The target is a DUF3788 domain-containing protein from Bacillota.

Target sequence: MYERMLDKKTEPLFDEMISYCGDAGKLWLELDGYLKDELKMKGCIRFPYGNKYGWSMKYSLKSKHICDVFAENGAFMALIRISNDAINSIYNGLSDYAKAVWNNKYPCGSGGWLNYRVTCKEQLQDLMKIIETKANY

Starting nanobody (VHH), numbered sequentially along the chain: EVQLVESGGGLVQPGGSLTLSCAASGFKSSNYSMAWYRQAPGKKRELVAFILFKGNADYMDSVKGRFTISRDNAKNSVYLQMNSLRAEDTAVYYCAAINNFNFEWSWGQGTLVTVSS

Predicted starting complex, target first:
């Protein structure tokens, strides 16, 4: 369940990553369009953290790394490092799902790493808020 | 320069049908995915349907079973067949493309669809 694209020797095209996600692929297209068109981010495909994580689309704004989004069978997962101060500014408006992801973060400095899986529109909407908050911070 | 030109919008009765077309030009290769978005007055632009280069397609839940996206790579065109139209389908419809190698989005200017009695 949620198998990743783990073969470093076989770099996917973006539409192969979208197809791999199944029904979540349309949610990723919506995310990708928002990040690039409205937030002016750039993307590139990479294999950043070895065979436990797999192939991702890296999103950046100018020189700032924002997140990696990993294709999964039936979902996608955003890996985001974000500060306590940034999340606290939006925390009360987040869904219970997004709050639980934050509360289970891997702590790092004055914040942590989120592993934010998306399978539905409501989860996508909170992810967009989190990413926008980091991009503006 | 990449250009996307939509056509086929208009006024239609509830329950009616329309076909939207989008002609693409200026691409150096055909390896791009195509999508239709729509924007109703006072709302954000939303994804309606997409079709990947290899032909896989998907739809937002509210249009599944009513809308069909298709592409003709020889003509560099994408189509949206809209059946059983409802008042809530009223929007400006935008054609969009994403290049599978540089990941850039290109957008058309839009075509208006009005569903009204």

All structures and effects on binding are computed rather than measured, with each design judged by a model's score for its interface.

The first design carries Phe53Arg in the binder's CDR2, and it is superior to the starting nanobody by the score. Phe53 offers only a backbone hydrogen bond to target Asp15. Arginine keeps that bond, lies against the aspartate and forms a salt bridge with it, while binder Asn100 gives up one hydrogen bond to the same residue. A positive charge probably suits this acidic spot well enough to cover the loss. This design becomes the reference, on which further mutations are made.

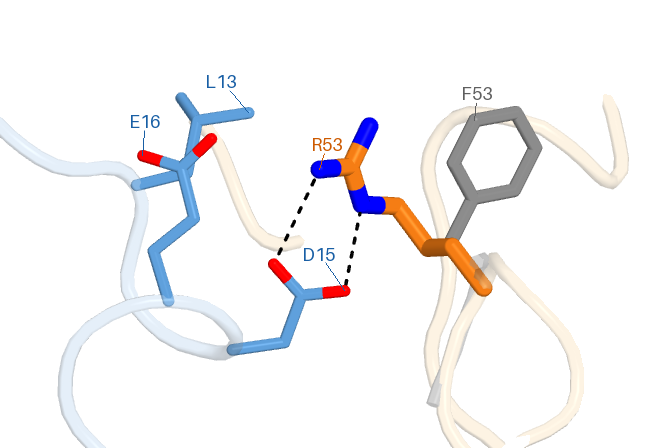
Phe53Arg, with the old side chain in gray, the new one in orange and target Leu13, Asp15 and Glu16 in blue. Throughout, dashed lines are the polar contacts of just the one model drawn; some don't hold up in repeat predictions, and the text doesn't count them.

Combining Asn56Leu in CDR2 with Phe103Ile and Trp105Lys in CDR3 gives a design far inferior to the reference by the score. Phe103 rests on target Phe14, Cys44, Ile45 and Met57, of which isoleucine reaches only Met57. Trp105 covers target Leu29, Gly33 and Lys36 and hydrogen-bonds to Asp32, whereas lysine makes just a salt bridge to Asp32. Leu56 gains some contact with target Ser19, but the lost CDR3 packing probably matters more.

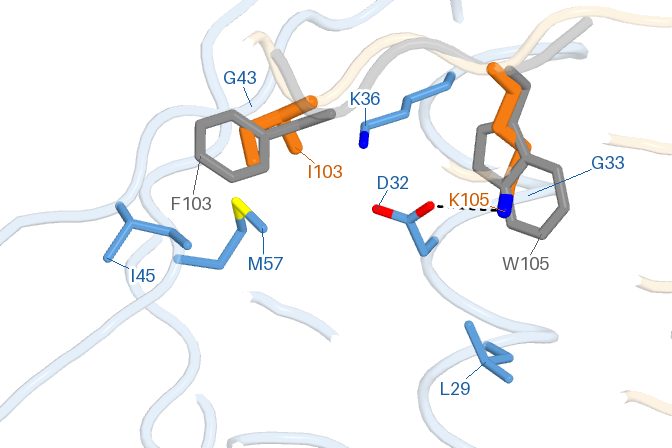
Phe103Ile and Trp105Lys near target Leu29, Asp32, Lys36, Ile45 and Met57.

With Phe50Ser in CDR2 and Phe103Leu in CDR3, the design is markedly inferior by the score. It cannot be placed reliably on the target, so only the old contacts can guide us. Phe50 sits against target Ile18, Lys26 and Leu29, and a small polar serine would leave much of that surface uncovered. Position 103 loses its ring at the same time, and this design alone cannot separate the two effects.

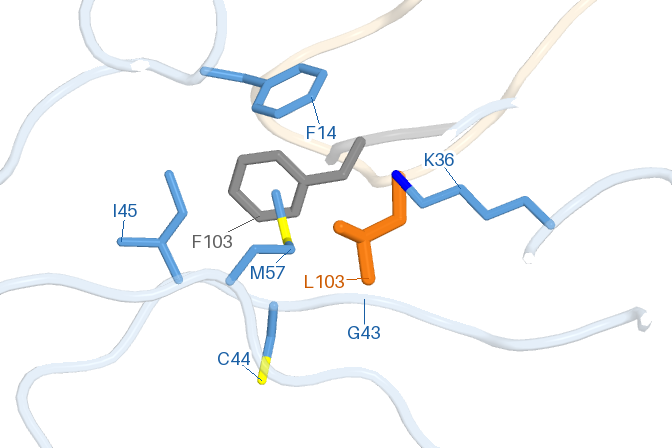
Phe103Leu overlaid on the reference pose, with target Phe14, Lys36, Cys44, Ile45 and Met57.

Tyr59Asp in CDR2 together with Trp105Asp is far inferior by the score. Position 59 only grazes target Lys26 with either side chain. Asp105, however, loses the indole's packing and hydrogen bond and puts a negative charge near target Asp32 and Asp37. Other contacts shift, including a new salt bridge from binder Arg53 to target Glu16, but lost burial and repulsion at 105 are the likeliest explanation.

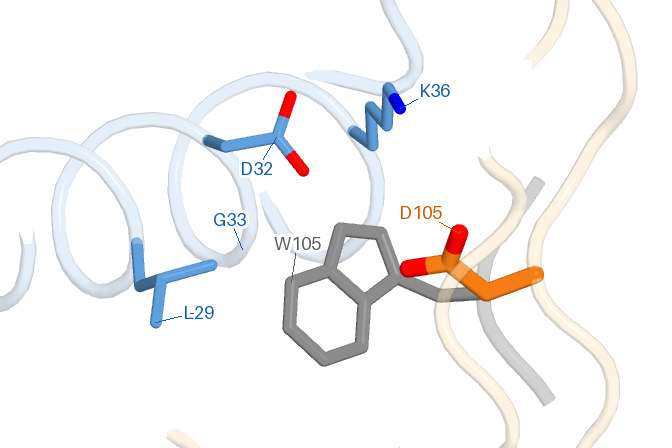
Trp105Asp beside target Leu29, Asp32, Gly33 and Lys36.

The next design joins Ser33Asn in CDR1 to Phe103Trp and Trp105His, and by the score it is greatly inferior. No dependable pose emerges. In the reference, binder Ser33 hardly reaches target Asp15, while the two CDR3 aromatics are extensively engaged. Tryptophan may be too bulky at 103, and histidine too small to cover the target helix from 105.

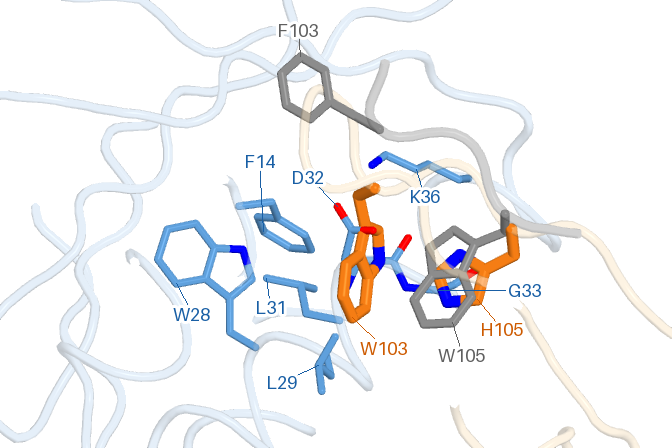
Phe103Trp and Trp105His superimposed on the reference pose, near target Phe14, Leu29, Asp32, Gly33 and Lys36.

Pairing Phe50Trp with Asn100Tyr in CDR3 also proves far inferior by the score, and the binding mode is uncertain. Both mutations enlarge residues that already touch the target: Phe50 at Ile18, Lys26 and Leu29, and Asn100 at Asp15, where it hydrogen-bonds to the backbone. Crowding at either site, or loss of that bond, could be responsible.

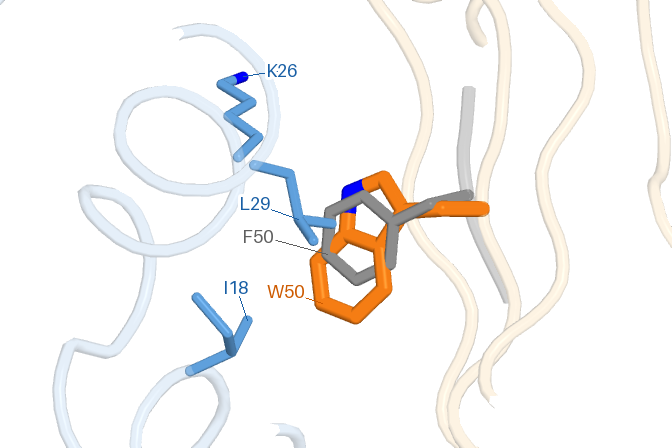
Phe50Trp with target Ile18, Lys26 and Leu29.

Ile98Phe and Phe103Leu, both in CDR3, make a design that is superior by the score. Phe98 lies against target Phe14, as the isoleucine does. Leu103 lets go of Phe14 but retains target Cys44, Ile45 and Met57, along with the backbone hydrogen bond to Lys36. Among other adjustments, binder Leu52 reaches target Ile18 and binder Asp61 forms a salt bridge with target Lys26.

The two mutations may be complementary, with a ring at 98 covering target Phe14 as the side chain at 103 shrinks. Leucine's fit here also casts suspicion on Phe50Ser in the earlier pairing, although that design lacks Phe98. Both mutations join Arg53 in the reference.

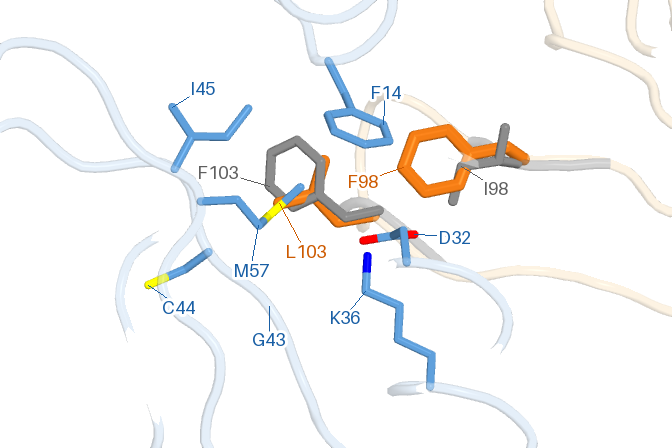
Ile98Phe and Phe103Leu among target Phe14, Lys36, Cys44, Ile45 and Met57.

Against this reference, Arg53Thr with Trp105Thr is inferior by a wide margin. Thr53 still hydrogen-bonds to target Asp15 but cannot form the salt bridge. Thr105 merely brushes target Asp32 and Lys36, where tryptophan spans the helix from Leu29 to Lys36. Either loss could contribute, and since threonine is neutral, missing interactions seem sufficient without any added repulsion.

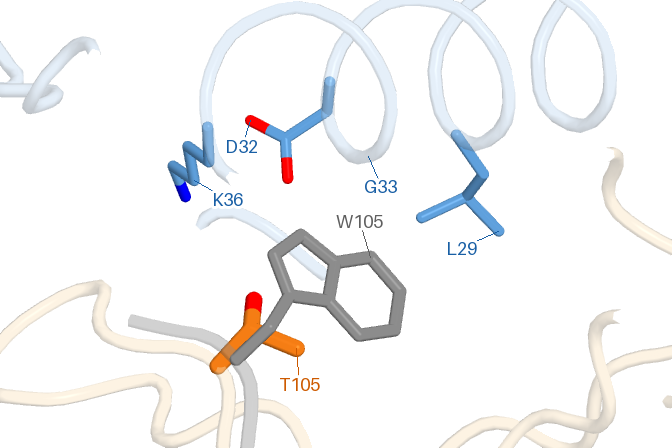
Trp105Thr facing target Leu29, Asp32, Gly33 and Lys36.

Ser33Ile, Phe50Leu and Tyr59Gln come next, and together they are superior by the score. Ile33 trades the serine's hydrogen bond to target Asp15 for packing against Asp15 and Leu29. Leu50 preserves the contacts with target Lys26 and Leu29, and Gln59 stays at the fringe of Lys26. The binder's framework Leu47 now meets Leu29 too, although its Asp61 loses the salt bridge and its Asn100 loses some contact with target Asp15.

A cluster of aliphatic side chains around target Leu29 plausibly outweighs those polar losses, but no single mutation can take the credit. All three pass into the reference.

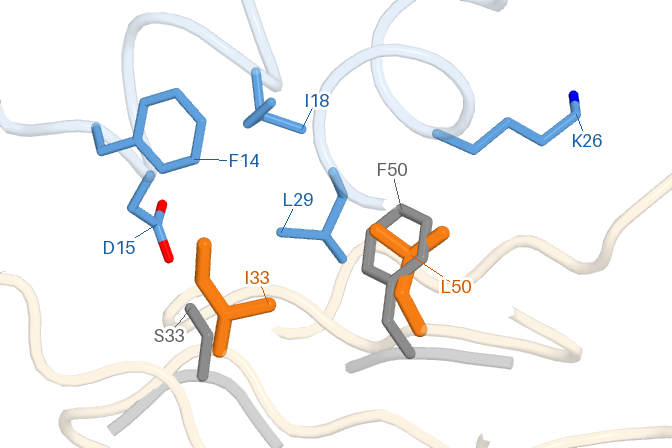
Ser33Ile and Phe50Leu with target Phe14, Asp15, Ile18, Lys26 and Leu29.

Asp58Asn, a single mutation in CDR2, is about level with the reference by the score. Asp58 forms a salt bridge with target Lys26 but also sits near the like charge of Asp23. Asparagine gives up the bridge and hydrogen-bonds to Asp23 instead. Binder Gln59 and Asp61 pick up Lys26, with Asp61 now close to Asp23 itself. The gains and losses appear to cancel, and the reference keeps Asp58.

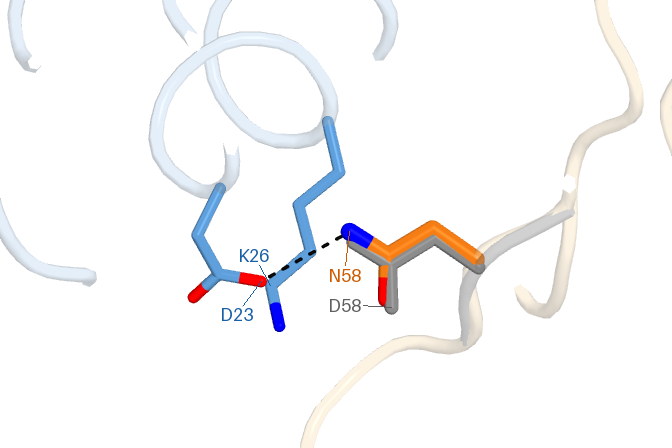
Asp58Asn next to target Asp23 and Lys26.

A design with Arg53Tyr, Asn100Leu and Trp105Tyr is far inferior by the score and has no well-defined placement. In the reference, Arg53 now forms salt bridges with both target Asp15 and Glu16, which tyrosine cannot do. Leucine lacks the amide with which Asn100 can bond to the backbone of Asp15. Tyrosine keeps 105 aromatic, but with the other two mutations present we cannot tell whether it could stand in for the indole.

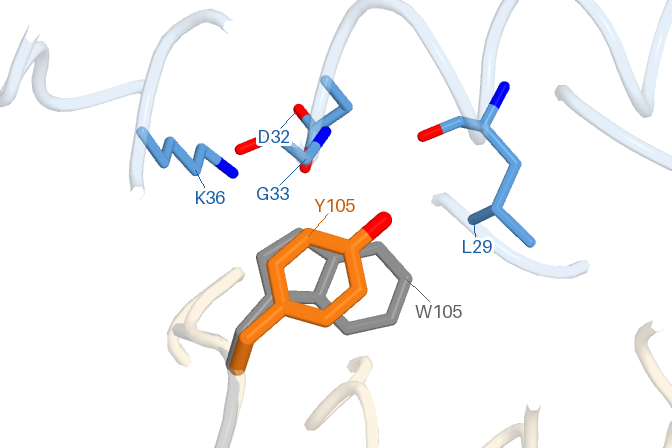
Trp105Tyr laid over the reference pose, with target Leu29, Asp32, Gly33 and Lys36.

Introducing Ile33Trp, Leu52Ala and Leu103Trp leaves the design greatly inferior by the score, again without a trustworthy pose. Alanine would probably surrender much of Leu52's contact with target Asp15, Ile18 and Ser19. The tryptophans, meanwhile, must fit where smaller residues already meet the target, 33 at Asp15 and Leu29 and 103 at Cys44, Ile45 and Met57. The design may therefore suffer from both a gap and crowding.

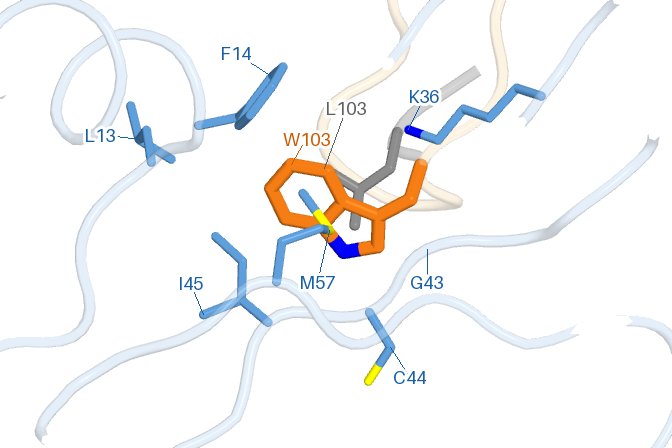
Leu103Trp near target Phe14, Lys36, Cys44, Ile45 and Met57.

Phe98Asp on its own is far inferior by the score. The new contacts cannot be read because the complex is too uncertain, but here the effect belongs to one mutation. Both isoleucine and phenylalanine at 98 give target Phe14 a nonpolar partner. Aspartate would remove that packing and ask a carboxylate to shed water beside a hydrophobic ring, which is likely to be costly.

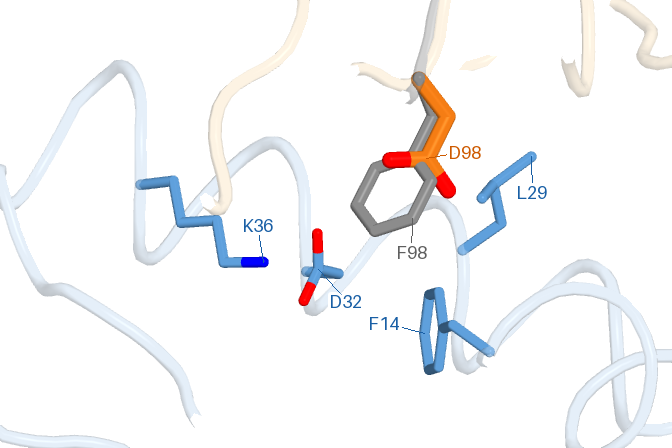
Phe98Asp placed on the reference pose, with target Phe14, Leu29, Asp32 and Lys36.

Three CDR2 mutations, Leu50Ile, Arg53Glu and Asp58Ser, give a design that is inferior by the score, though less severely. Ile50 keeps target Lys26 and Leu29, while binder Leu47 slips off Leu29. Glu53 retains the backbone hydrogen bond to target Asp15 but replaces the salt bridges with a like charge beside it, and Ser58 loses the bridge to Lys26. Poorer charge complementarity is a reasonable reading, perhaps compounded by looser packing.

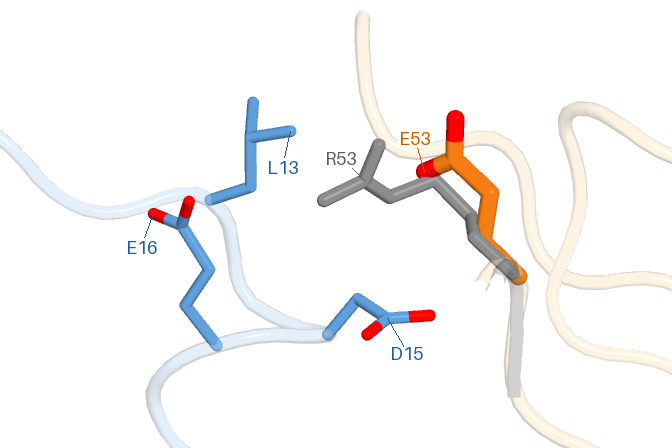
Arg53Glu alongside target Leu13, Asp15 and Glu16.

Ala35Glu in CDR1 is, by the score, far inferior to the reference. Ala35 has no persistent contact with the target and the mutant yields no reliable pose, so contacts do not explain the result. One possibility is that a longer, charged side chain disturbs the nonpolar packing around nearby target Leu29.

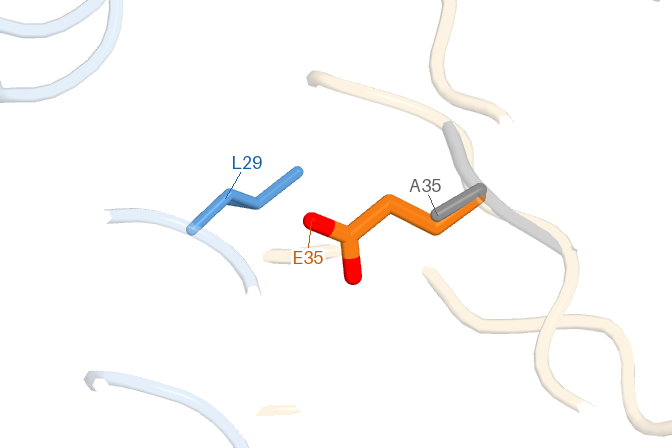
Ala35Glu overlaid on the reference pose, with target Leu29.

The best design overall carries Ser33Ile, Phe50Leu, Phe53Arg, Tyr59Gln, Ile98Phe and Phe103Leu. It is far superior to the starting nanobody by the score, and its interface is predicted with confidence.

Final sequence: EVQLVESGGGLVQPGGSLTLSCAASGFKSSNYIMAWYRQAPGKKRELVALILRKGNADQMDSVKGRFTISRDNAKNSVYLQMNSLRAEDTAVYYCAAFNNFNLEWSWGQGTLVTVSS

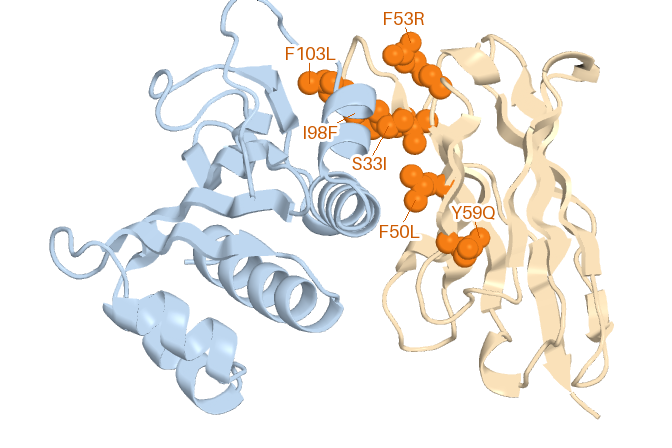
The final complex, with the target in pale blue, the binder in pale orange and the side chains that differ from the start as orange spheres.

For this target, the predictions favor a hydrophobic center built from side chains of the right size. On the binder, Ile33, Leu47 and Leu50 gather around target Leu29, and Leu52 covers target Ile18 and Ser19. In CDR3, the favored pairing is Phe98 against target Phe14 with Leu103 against Cys44, Ile45 and Met57. Binder Trp105 lies over target Gly33 and bonds to Asp32. Every design that replaces it is far inferior, though each also carries other mutations.

Around that center, the predictions favor polar groups matched to a largely acidic surface: a positive residue at binder position 53 for target Asp15 and Glu16, and Asn100 for the Asp15 backbone. The framework contributes as well, with Arg45 pairing with target Asp37 and Tyr37 bonding to the backbone of target Leu29. Binder position 58 accepts aspartate or asparagine, and 59 makes little contact.

The clearest things to avoid for predicted binding are aspartate at 98 and glutamate at 35, each tested alone. The combined mutations also argue, less directly, against acidic residues at 53 and 105, very small side chains at 50 and 52, and tryptophan at 33, 50 or 103.